# Side-chain chemistry of a minibinder against a Ruminococcus conserved domain protein

A surface that mixes carboxylates with exposed hydrophobic side chains poses a double problem: a binder must cover the nonpolar patches while finding partners for the charged and polar groups beside them. The site studied here, on a conserved domain protein from Ruminococcus, was such a surface. All structures and binding outcomes were computed, so each is a prediction and none a measurement.

Target sequence: MTVEEIVKKYGRSISEKLADFLFTDVGDSDDIALIKGFLAADDTEKKLKYGDMLNTDTKRVGIFLDGNQYIIASDGKTVHIIDAVAEEFGSSPAESFVTLAEMYFLLDHKEEFIHYVKEH

Starting binder, 92 residues: MSVLERIVEEIEELLEESYEELKEEGLSAEEVYEKLYAKFIDYPAELLREYGFIYTDVGSVKNVDSEEFRKFHKKAYNLLKAKAREIKEEFQ

The two are predicted to dock like this:
Amino acid sequence: MTVEEIVKKYGRSISEKLADFLFTDVGDSDDIALIKGFLAADDTEKKLKYGDMLNTDTKRVGIFLDGNQYIIASDGKTVHIIDAVAEEFGSSPAESFVTLAEMYFLLDHKEEFIHYVKEH
Amino acid sequence: MSVLERIVEEIEELLEESYEELKEEGLSAEEVYEKLYAKFIDYPAELLREYGFIYTDVGSVKNVDSEEFRKFHKKAYNLLKAKAREIKEEFQ
Repeated sequence: MTVEEIVKKYGRSISEKLADFLFTDVGDSDDIALIKGFLAADDTEKKLKYGDMLNTDTKRVGIFLDGNQYIIASDGKTVHIIDAVAEEFGSSPAESFVTLAEMYFLLDHKEEFIHYVKEH
Repeated sequence: MSVLERIVEEIEELLEESYEELKEEGLSAEEVYEKLYAKFIDYPAELLREYGFIYTDVGSVKNVDSEEFRKFHKKAYNLLKAKAREIKEEFQ
């Protein structure tokens, strides 16, 4: 899996949102570990271990980790990423779906992906 | 008050001043928000570097406690999200 393959798969608009998510909501290795732990957890563990980090403002059904601008959920196969600001304005794209494997790759290659999207 | 808390206050002032200027430009709500977001990204980077932090072009910082920076980052983005709601309300 490469950054080029992800951009080709999702197109520029979604890839720009993914890069923005990584920029705004994923600060350092501790944030990466926190997000990976959340995505791997079942619903019981999410509620018990991440309770005060969960988003309470969304009207969407699910357990969402609250970020600086984005909120995220996972069903164990896919990751649902919502730009809470774009959603507020009714703008597109407000939501994106990636595979769990793709999200782990993006978290592990944050700098490379951000730079690739900015340059291409 | 910590340096990071001071920077949050300066960001709040930037957002307020910039919004007052942008309201008069005949832009859509989304265009106003996009311009504020761009200023928010550039200005904190300048301030962080002025106070001696190593701030990267991928949104990470070095030479600061991770929990302290996460709290700062959350506070700063909360100001931006609050401004987005304000813009939506004023442009309706």

In the starting model, the binder's helices 2 and 3 flanked target V85 and F89, and helix 3 also ran past target D31, D66 and E88. A binder loop lay against target K110, E111, I114, H115 and K118. Each candidate carried one or two swaps in the working design, the best binder up to that point, and replaced it only if predicted to bind better.

## The loop and the two helical faces

The first candidate was D57E/I87L. Binder D57, in the loop, hydrogen-bonded to target H115 and made a backbone hydrogen bond with target K118, while binder I87, in helix 3, rested on target F89. Against the starting design, the candidate was predicted to bind more weakly. It could not be placed on the target with confidence, so neither swap could be singled out, and both were dropped.

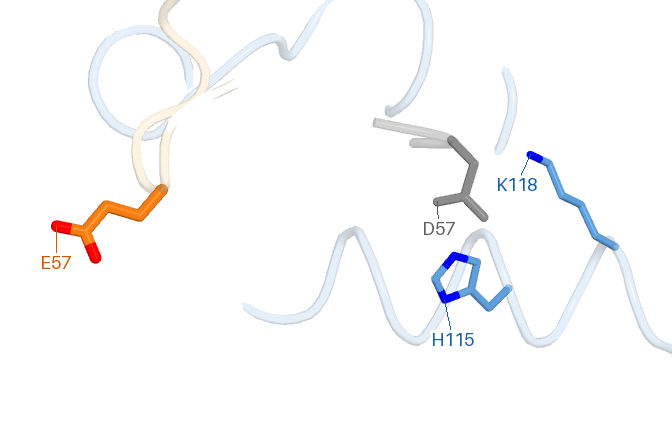
D57E near target H115 and K118, with the candidate overlaid on the earlier pose; the old side chain is gray, the new one orange and target residues blue. The close-ups each come from a single predicted structure, whose polar contacts are dashed; the text goes by what most predictions agree on, which may be fewer bonds.

Y37K replaced a helix 2 tyrosine that hydrogen-bonded to target D20. Relative to the working design, the predicted affinity was raised. The lysine formed a salt bridge with D20 and a hydrogen bond with target Q69, and binder K88 gained a salt bridge with target E88. A flexible cation probably suited this acidic neighbourhood better than a phenol. Y37K was carried forward.

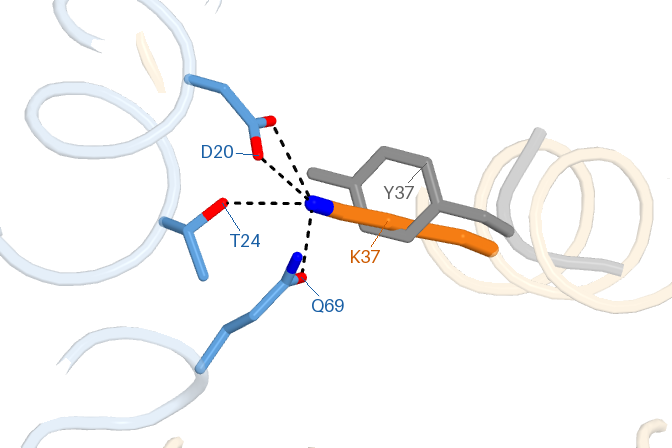
Y37K with target D20, T24 and Q69.

A84S added a hydroxyl to the helix 3 alanine that lay against target F89. Predicted binding was impaired, and no reliable pose emerged. A polar group may be costly to bury beside an aromatic ring, although there were no dependable contacts to confirm this. Alanine was kept.

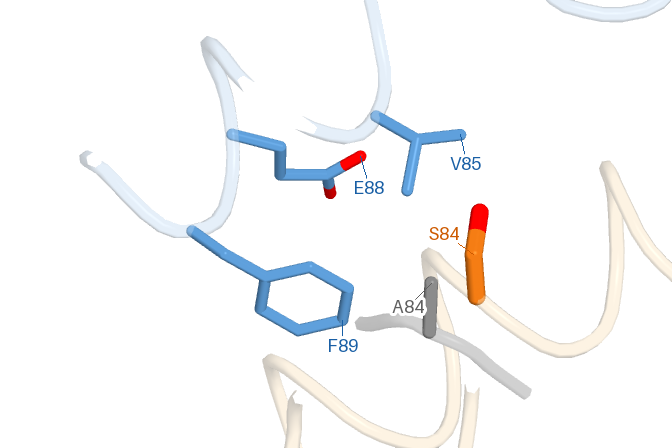
A84S with target V85, E88 and F89.

K88F, further along helix 3, replaced a lysine that packed on target E88, paired with its carboxylate and hydrogen-bonded to its backbone. The model indicated a weakened interface. The phenylalanine touched target E88 and F89 but could make neither polar bond, and the distant binder loop lost its backbone bonds with target K110 and K118. Aromatic packing apparently did not repay these losses, and lysine stayed.

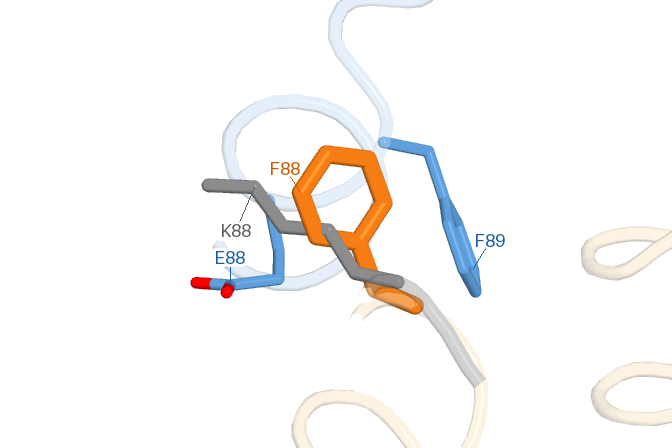
K88F with target E88 and F89.

## The loop and the flanks of helix 3

V58T/H73K altered two regions. Binder V58 made a backbone hydrogen bond with target K110 and packed against K110, E111, I114 and H115, whereas binder H73, in helix 3, only grazed target T24 and N68. With both swaps in place, the candidate was predicted to outbind the working design by a wide margin. T58 kept the backbone bond and most of the packing, while K73 hydrogen-bonded to the backbone of target F23 and lay against T24. This comparison could not divide the credit, and both swaps were carried forward.

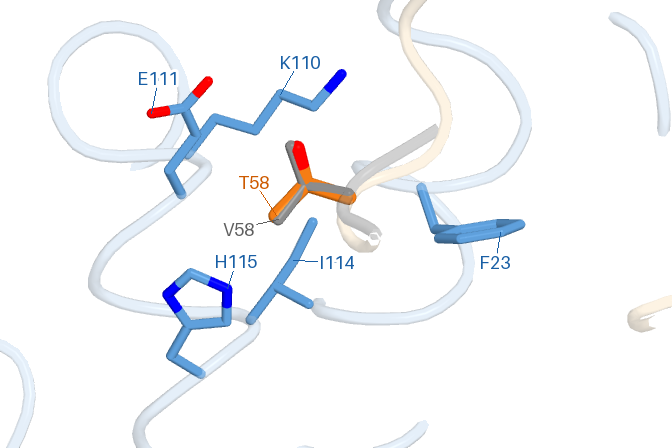
V58T with target F23, K110, E111, I114 and H115.

K73S shortened the lysine that now reached target F23 and T24. In the model, binding moved downward. The serine hydrogen-bonded to target N68 instead, and new polar contacts elsewhere did not compensate. Serine was probably too short to reach the F23 backbone, and the swap was discarded.

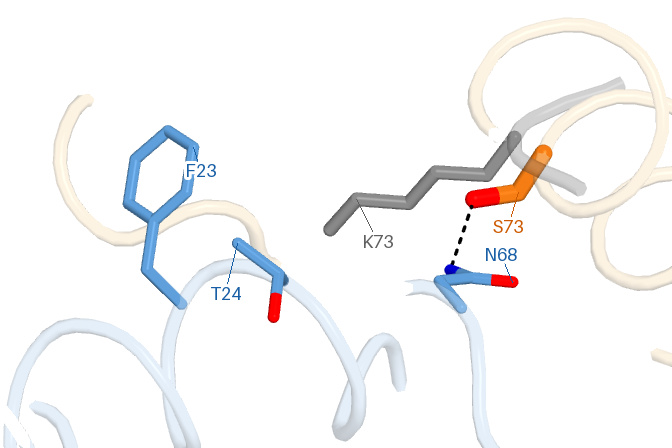
K73S with target F23, T24 and N68.

A84R put a long, charged side chain in place of the alanine beside target F89. This candidate was predicted to bind far more weakly than the working design. The arginine hydrogen-bonded to the backbone of target N68 and packed on target V85, but the binder shifted, and its loop lost hydrogen bonds with target H115 and K110. There seemed to be too little room for arginine in the original pose, and it was not retained.

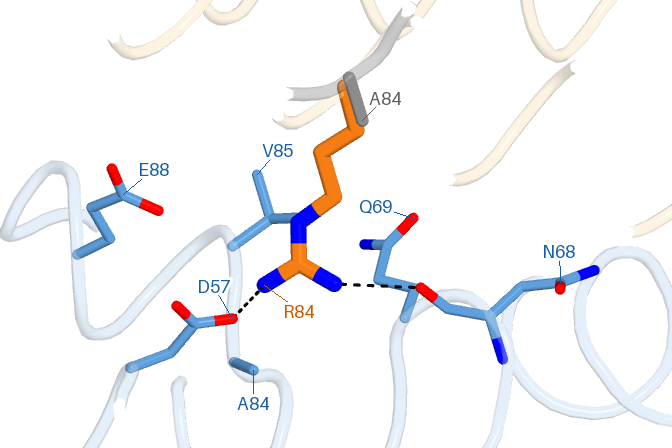
A84R with target D57, N68, Q69, A84, V85 and E88, the earlier binder overlaid on the new pose.

T58N exchanged the loop threonine, which contacted target K110, E111, I114 and H115, for an amide. The computed affinity was lowered. The asparagine left that patch and only brushed target D28 and S29, while neighbouring binder D57 lost its hold on H115. Polarity alone was evidently insufficient, and the compact, β-branched shape of threonine may have helped to seat the loop. Threonine remained.

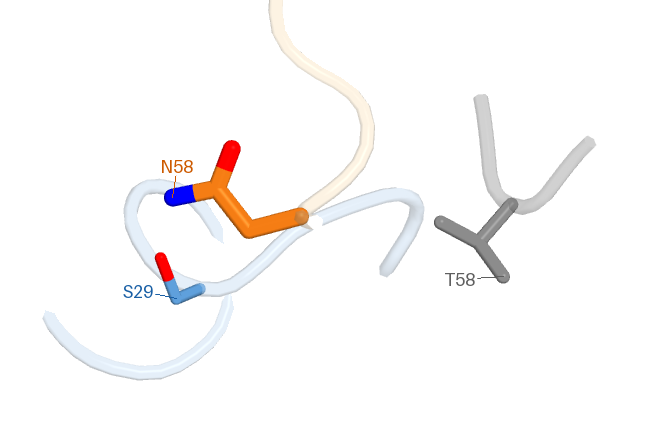
T58N with target S29, the earlier binder overlaid on the new pose.

## Contacts around target H115, F23 and D20

D57W placed a large indole where the loop aspartate engaged target H115 and K118. Predicted binding was severely impaired. The tryptophan lay against target F23 instead, binder T58 lost its packing on target E111 and H115, and binder K73 lost its bond to the F23 backbone. The ring appeared to draw the loop out of position, and the swap was rejected.

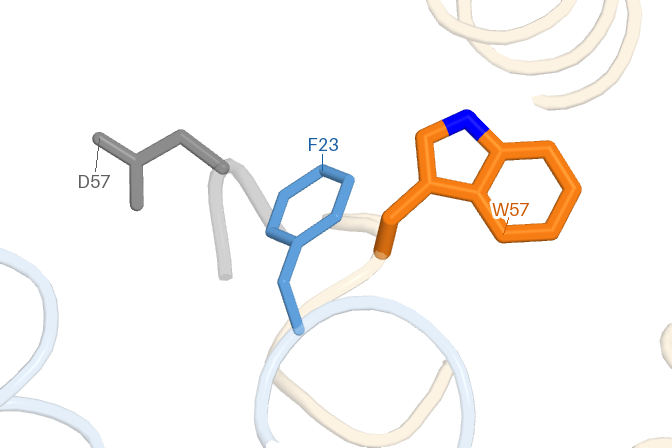
D57W with target F23, the earlier binder overlaid on the new pose.

K73N substituted a neutral amide for the lysine bonded to the backbone of target F23. According to the model, it weakened the interface. The asparagine made only glancing contact with target T24 and N68, much like the original histidine. As with serine, the likely shortcomings were reach and positive charge, so lysine was kept.

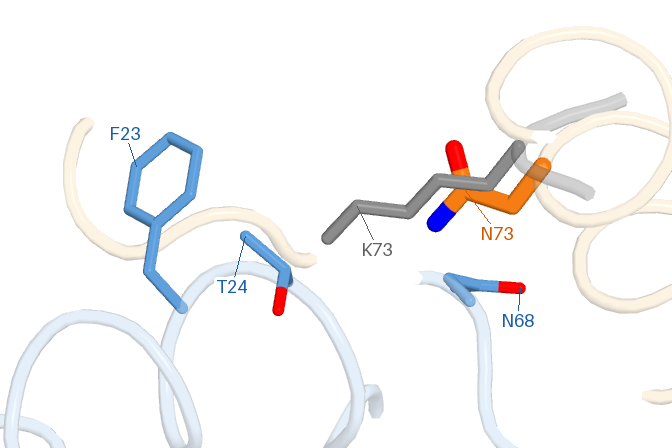
K73N with target F23, T24 and N68.

D57E/K73R preserved both charges while enlarging the binder residues that met target H115 and K118 in the loop, and target F23 and T24 on helix 3. The candidate was predicted to underperform the working design substantially. R73 hydrogen-bonded to the backbones of F23 and T24 and packed on target N68. E57 kept the backbone bond with K118 and still touched H115, but no longer hydrogen-bonded to it. That loss was a plausible cause, although neither swap was tested alone. Both were dropped.

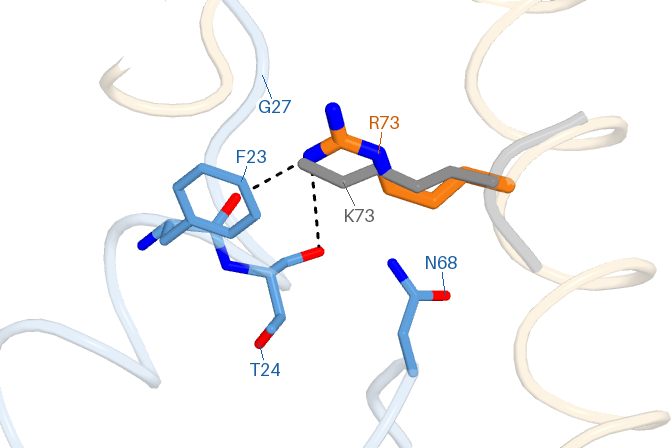
K73R with target F23, T24, G27 and N68.

A29F/K37Y changed two helix 2 residues: an alanine that scarcely reached target F89, and the lysine bonded to target D20 and Q69. Modelled binding moved sharply downward. F29 packed on F89, and Y37 hydrogen-bonded to D20 and Q69 without the salt bridge, while binder E30 lost its bond to target S91. The result agreed with the earlier preference for lysine at position 37, but the phenylalanine may also have contributed. Neither swap was adopted.

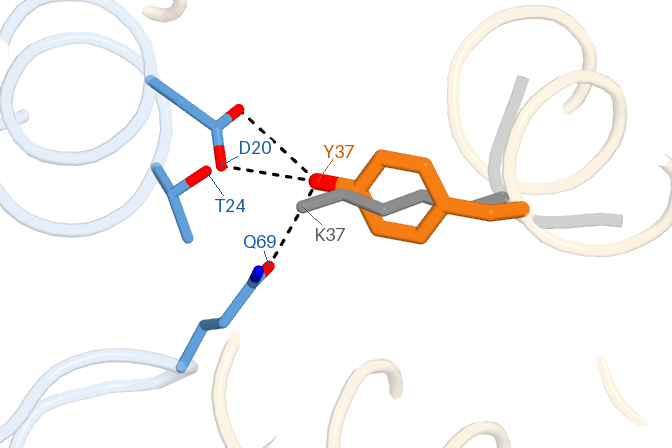
K37Y with target D20, T24 and Q69.

D57L replaced the aspartate bonded to target H115 and K118 with a nonpolar residue of similar size. Compared with the working design, the candidate was predicted to bind much more weakly. Leucine retained the backbone bond with K118 but lost contact with H115. Together with the glutamate and tryptophan candidates, this suggested that H115 favoured a short hydrogen-bonding partner. Aspartate stayed.

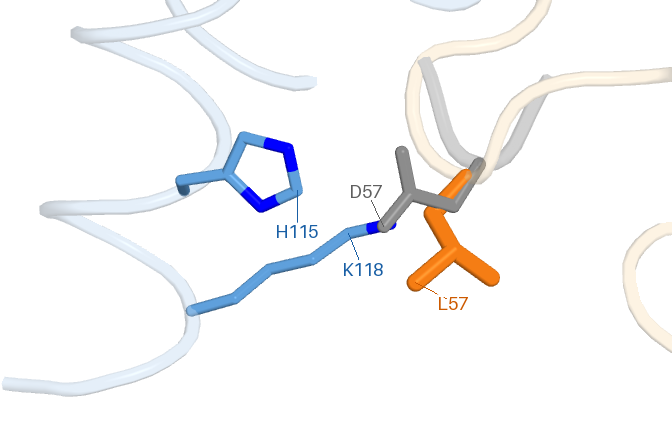
D57L with target H115 and K118.

## The patch around target E88 and F89

R85K exchanged one cation for another at a helix 3 position that formed a salt bridge with target E88. The predicted affinity was raised. The lysine merely packed against E88, while binder A29 and Y55 gained packing on target F89 and F23, respectively. Binder K37, however, lost its bonds to target D20 and Q69 and came close to the like-charged target K17. These mixed changes did not clearly explain the gain. R85K was carried forward.

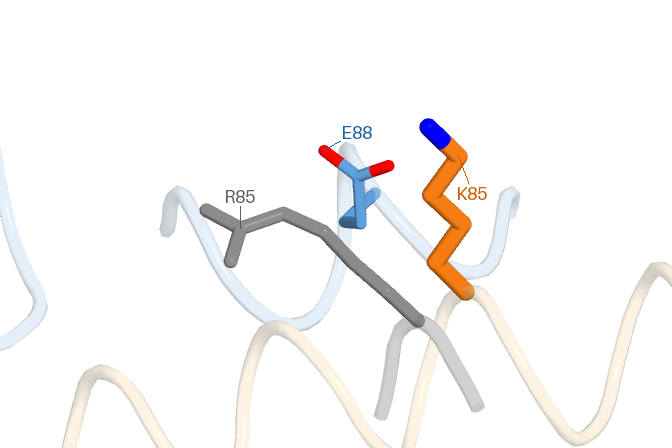
R85K with target E88.

K88M removed the charge from a lysine that, in this working design, lay against target F89. Binding was predicted to be greatly impaired. The methionine packed on target E88 and F89, and binder K37 even recovered its salt bridge with target D20, so the contacts offered little explanation. Since phenylalanine had also fared worse, a positive charge near E88 may have mattered even without a direct salt bridge. Lysine was retained.

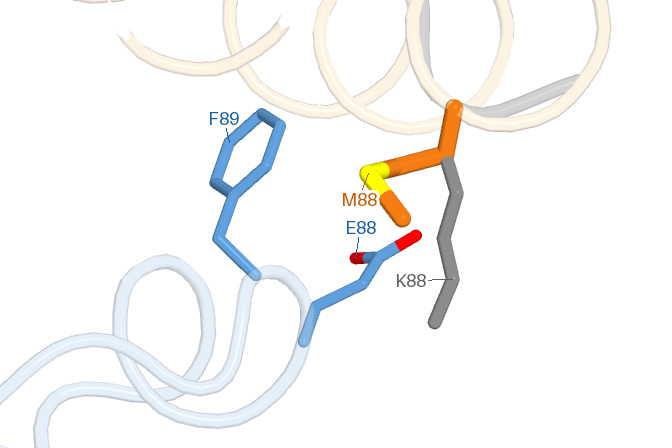
K88M with target E88 and F89, the earlier binder overlaid on the new pose.

Y33F/A84M altered both sides of this patch. Binder Y33, in helix 2, packed on target V85, F89 and S91, and binder A84 on target E88 and F89. The model indicated a much weaker interface. F33 lost contact with S91, M84 added contact with V85, and binder A29 came away from F89. Crowding at position 84 would fit the arginine result, but its effect could not be separated from the loss of the tyrosine hydroxyl. Both swaps were discarded.

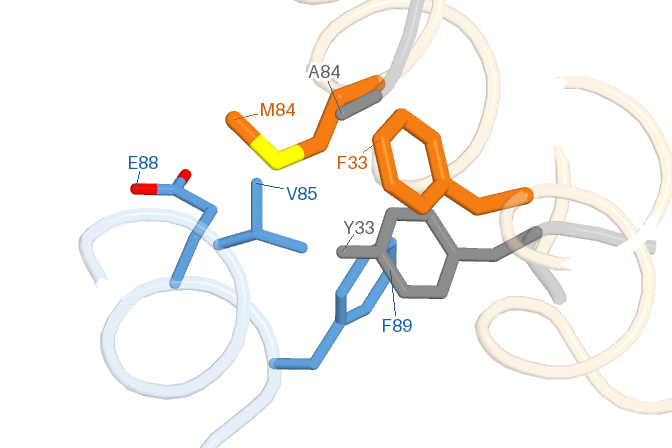
Y33F/A84M with target V85, E88 and F89, the earlier binder overlaid on the new pose.

## The loop and the aspartate cluster

T58V restored the starting valine where threonine met target K110, E111, I114 and H115. With valine in place, the candidate was predicted to fall far short of the working design. It kept all of threonine's contacts and added packing on K110, so the contacts did not account for the drop. The two residues are nearly identical in shape, which suggested that a hydroxyl suited this charged surrounding better than a methyl. Threonine, now shown to count in its own right in the model, was kept.

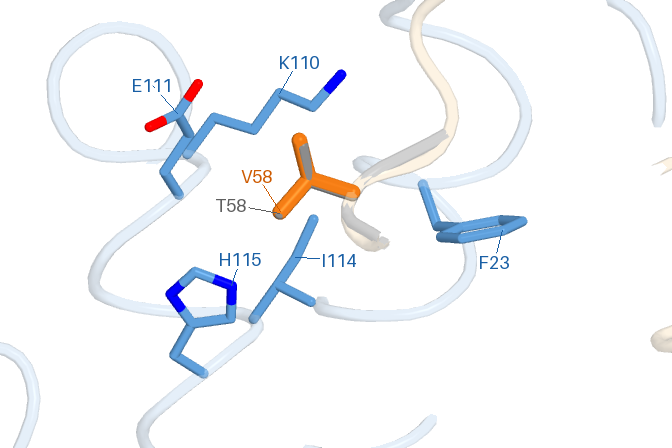
T58V with target F23, K110, E111, I114 and H115.

R70E reversed the charge of the helix 3 arginine that formed a salt bridge with target D31. Computed binding moved steeply downward, and no trustworthy pose was found. A glutamate would probably be repelled by D31 and the nearby target aspartates. Arginine remained.

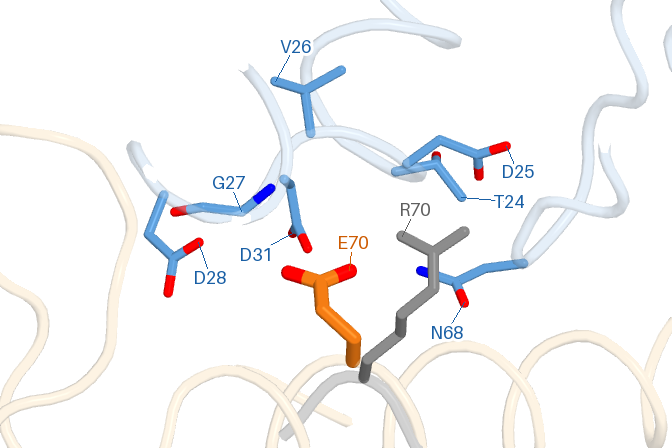
R70E with target T24, D25, V26, G27, D28, D31 and N68, the candidate overlaid on the earlier pose.

## What the target wants from a binder

The best design overall carried Y37K/V58T/H73K/R85K. It was predicted to bind far better than the starting design, with a confidently modelled interface.

Final binder: MSVLERIVEEIEELLEESYEELKEEGLSAEEVYEKLKAKFIDYPAELLREYGFIYTDTGSVKNVDSEEFRKFKKKAYNLLKAKAKEIKEEFQ

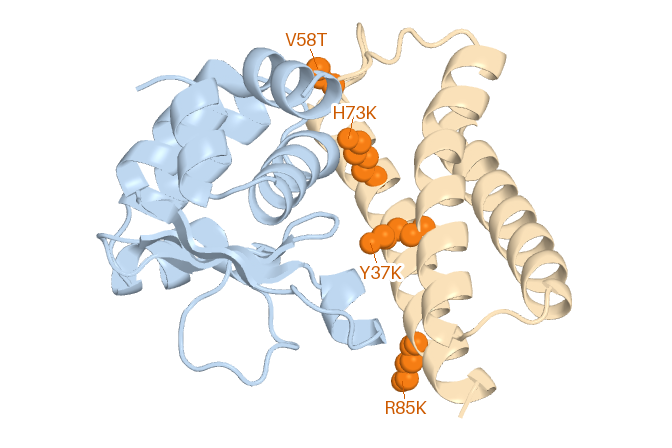
The final complex, with the target pale blue, the binder pale orange and side chains that differ from the start as orange spheres.

In the binder loop, the predictions favoured short polar residues: D57 to hydrogen-bond with target H115, and the β-branched T58 against target E111, I114 and H115. Along helix 3 they favoured long cations, with R70 opposite target D31 and K73 reaching the backbone of target F23 and T24. Binder K74 paired with target D66, although it was never varied. Lysine was also preferred at binder positions 37, 85 and 88, even though none of these formed a salt bridge in the final model.

Around target V85 and F89, the predictions favoured the existing packing by binder A29, Y33, A84 and I87, with position 84 small and nonpolar. Positions 29, 33 and 87 were changed only in pairs, so their preferences were less certain. The changes to avoid, on this computed evidence, were an acid facing target D31, a short side chain at binder position 73, hydrophobic residues at 57, 58 or 88, and extra bulk at 84. Added contact with target F89 was not in itself a sign of better predicted binding.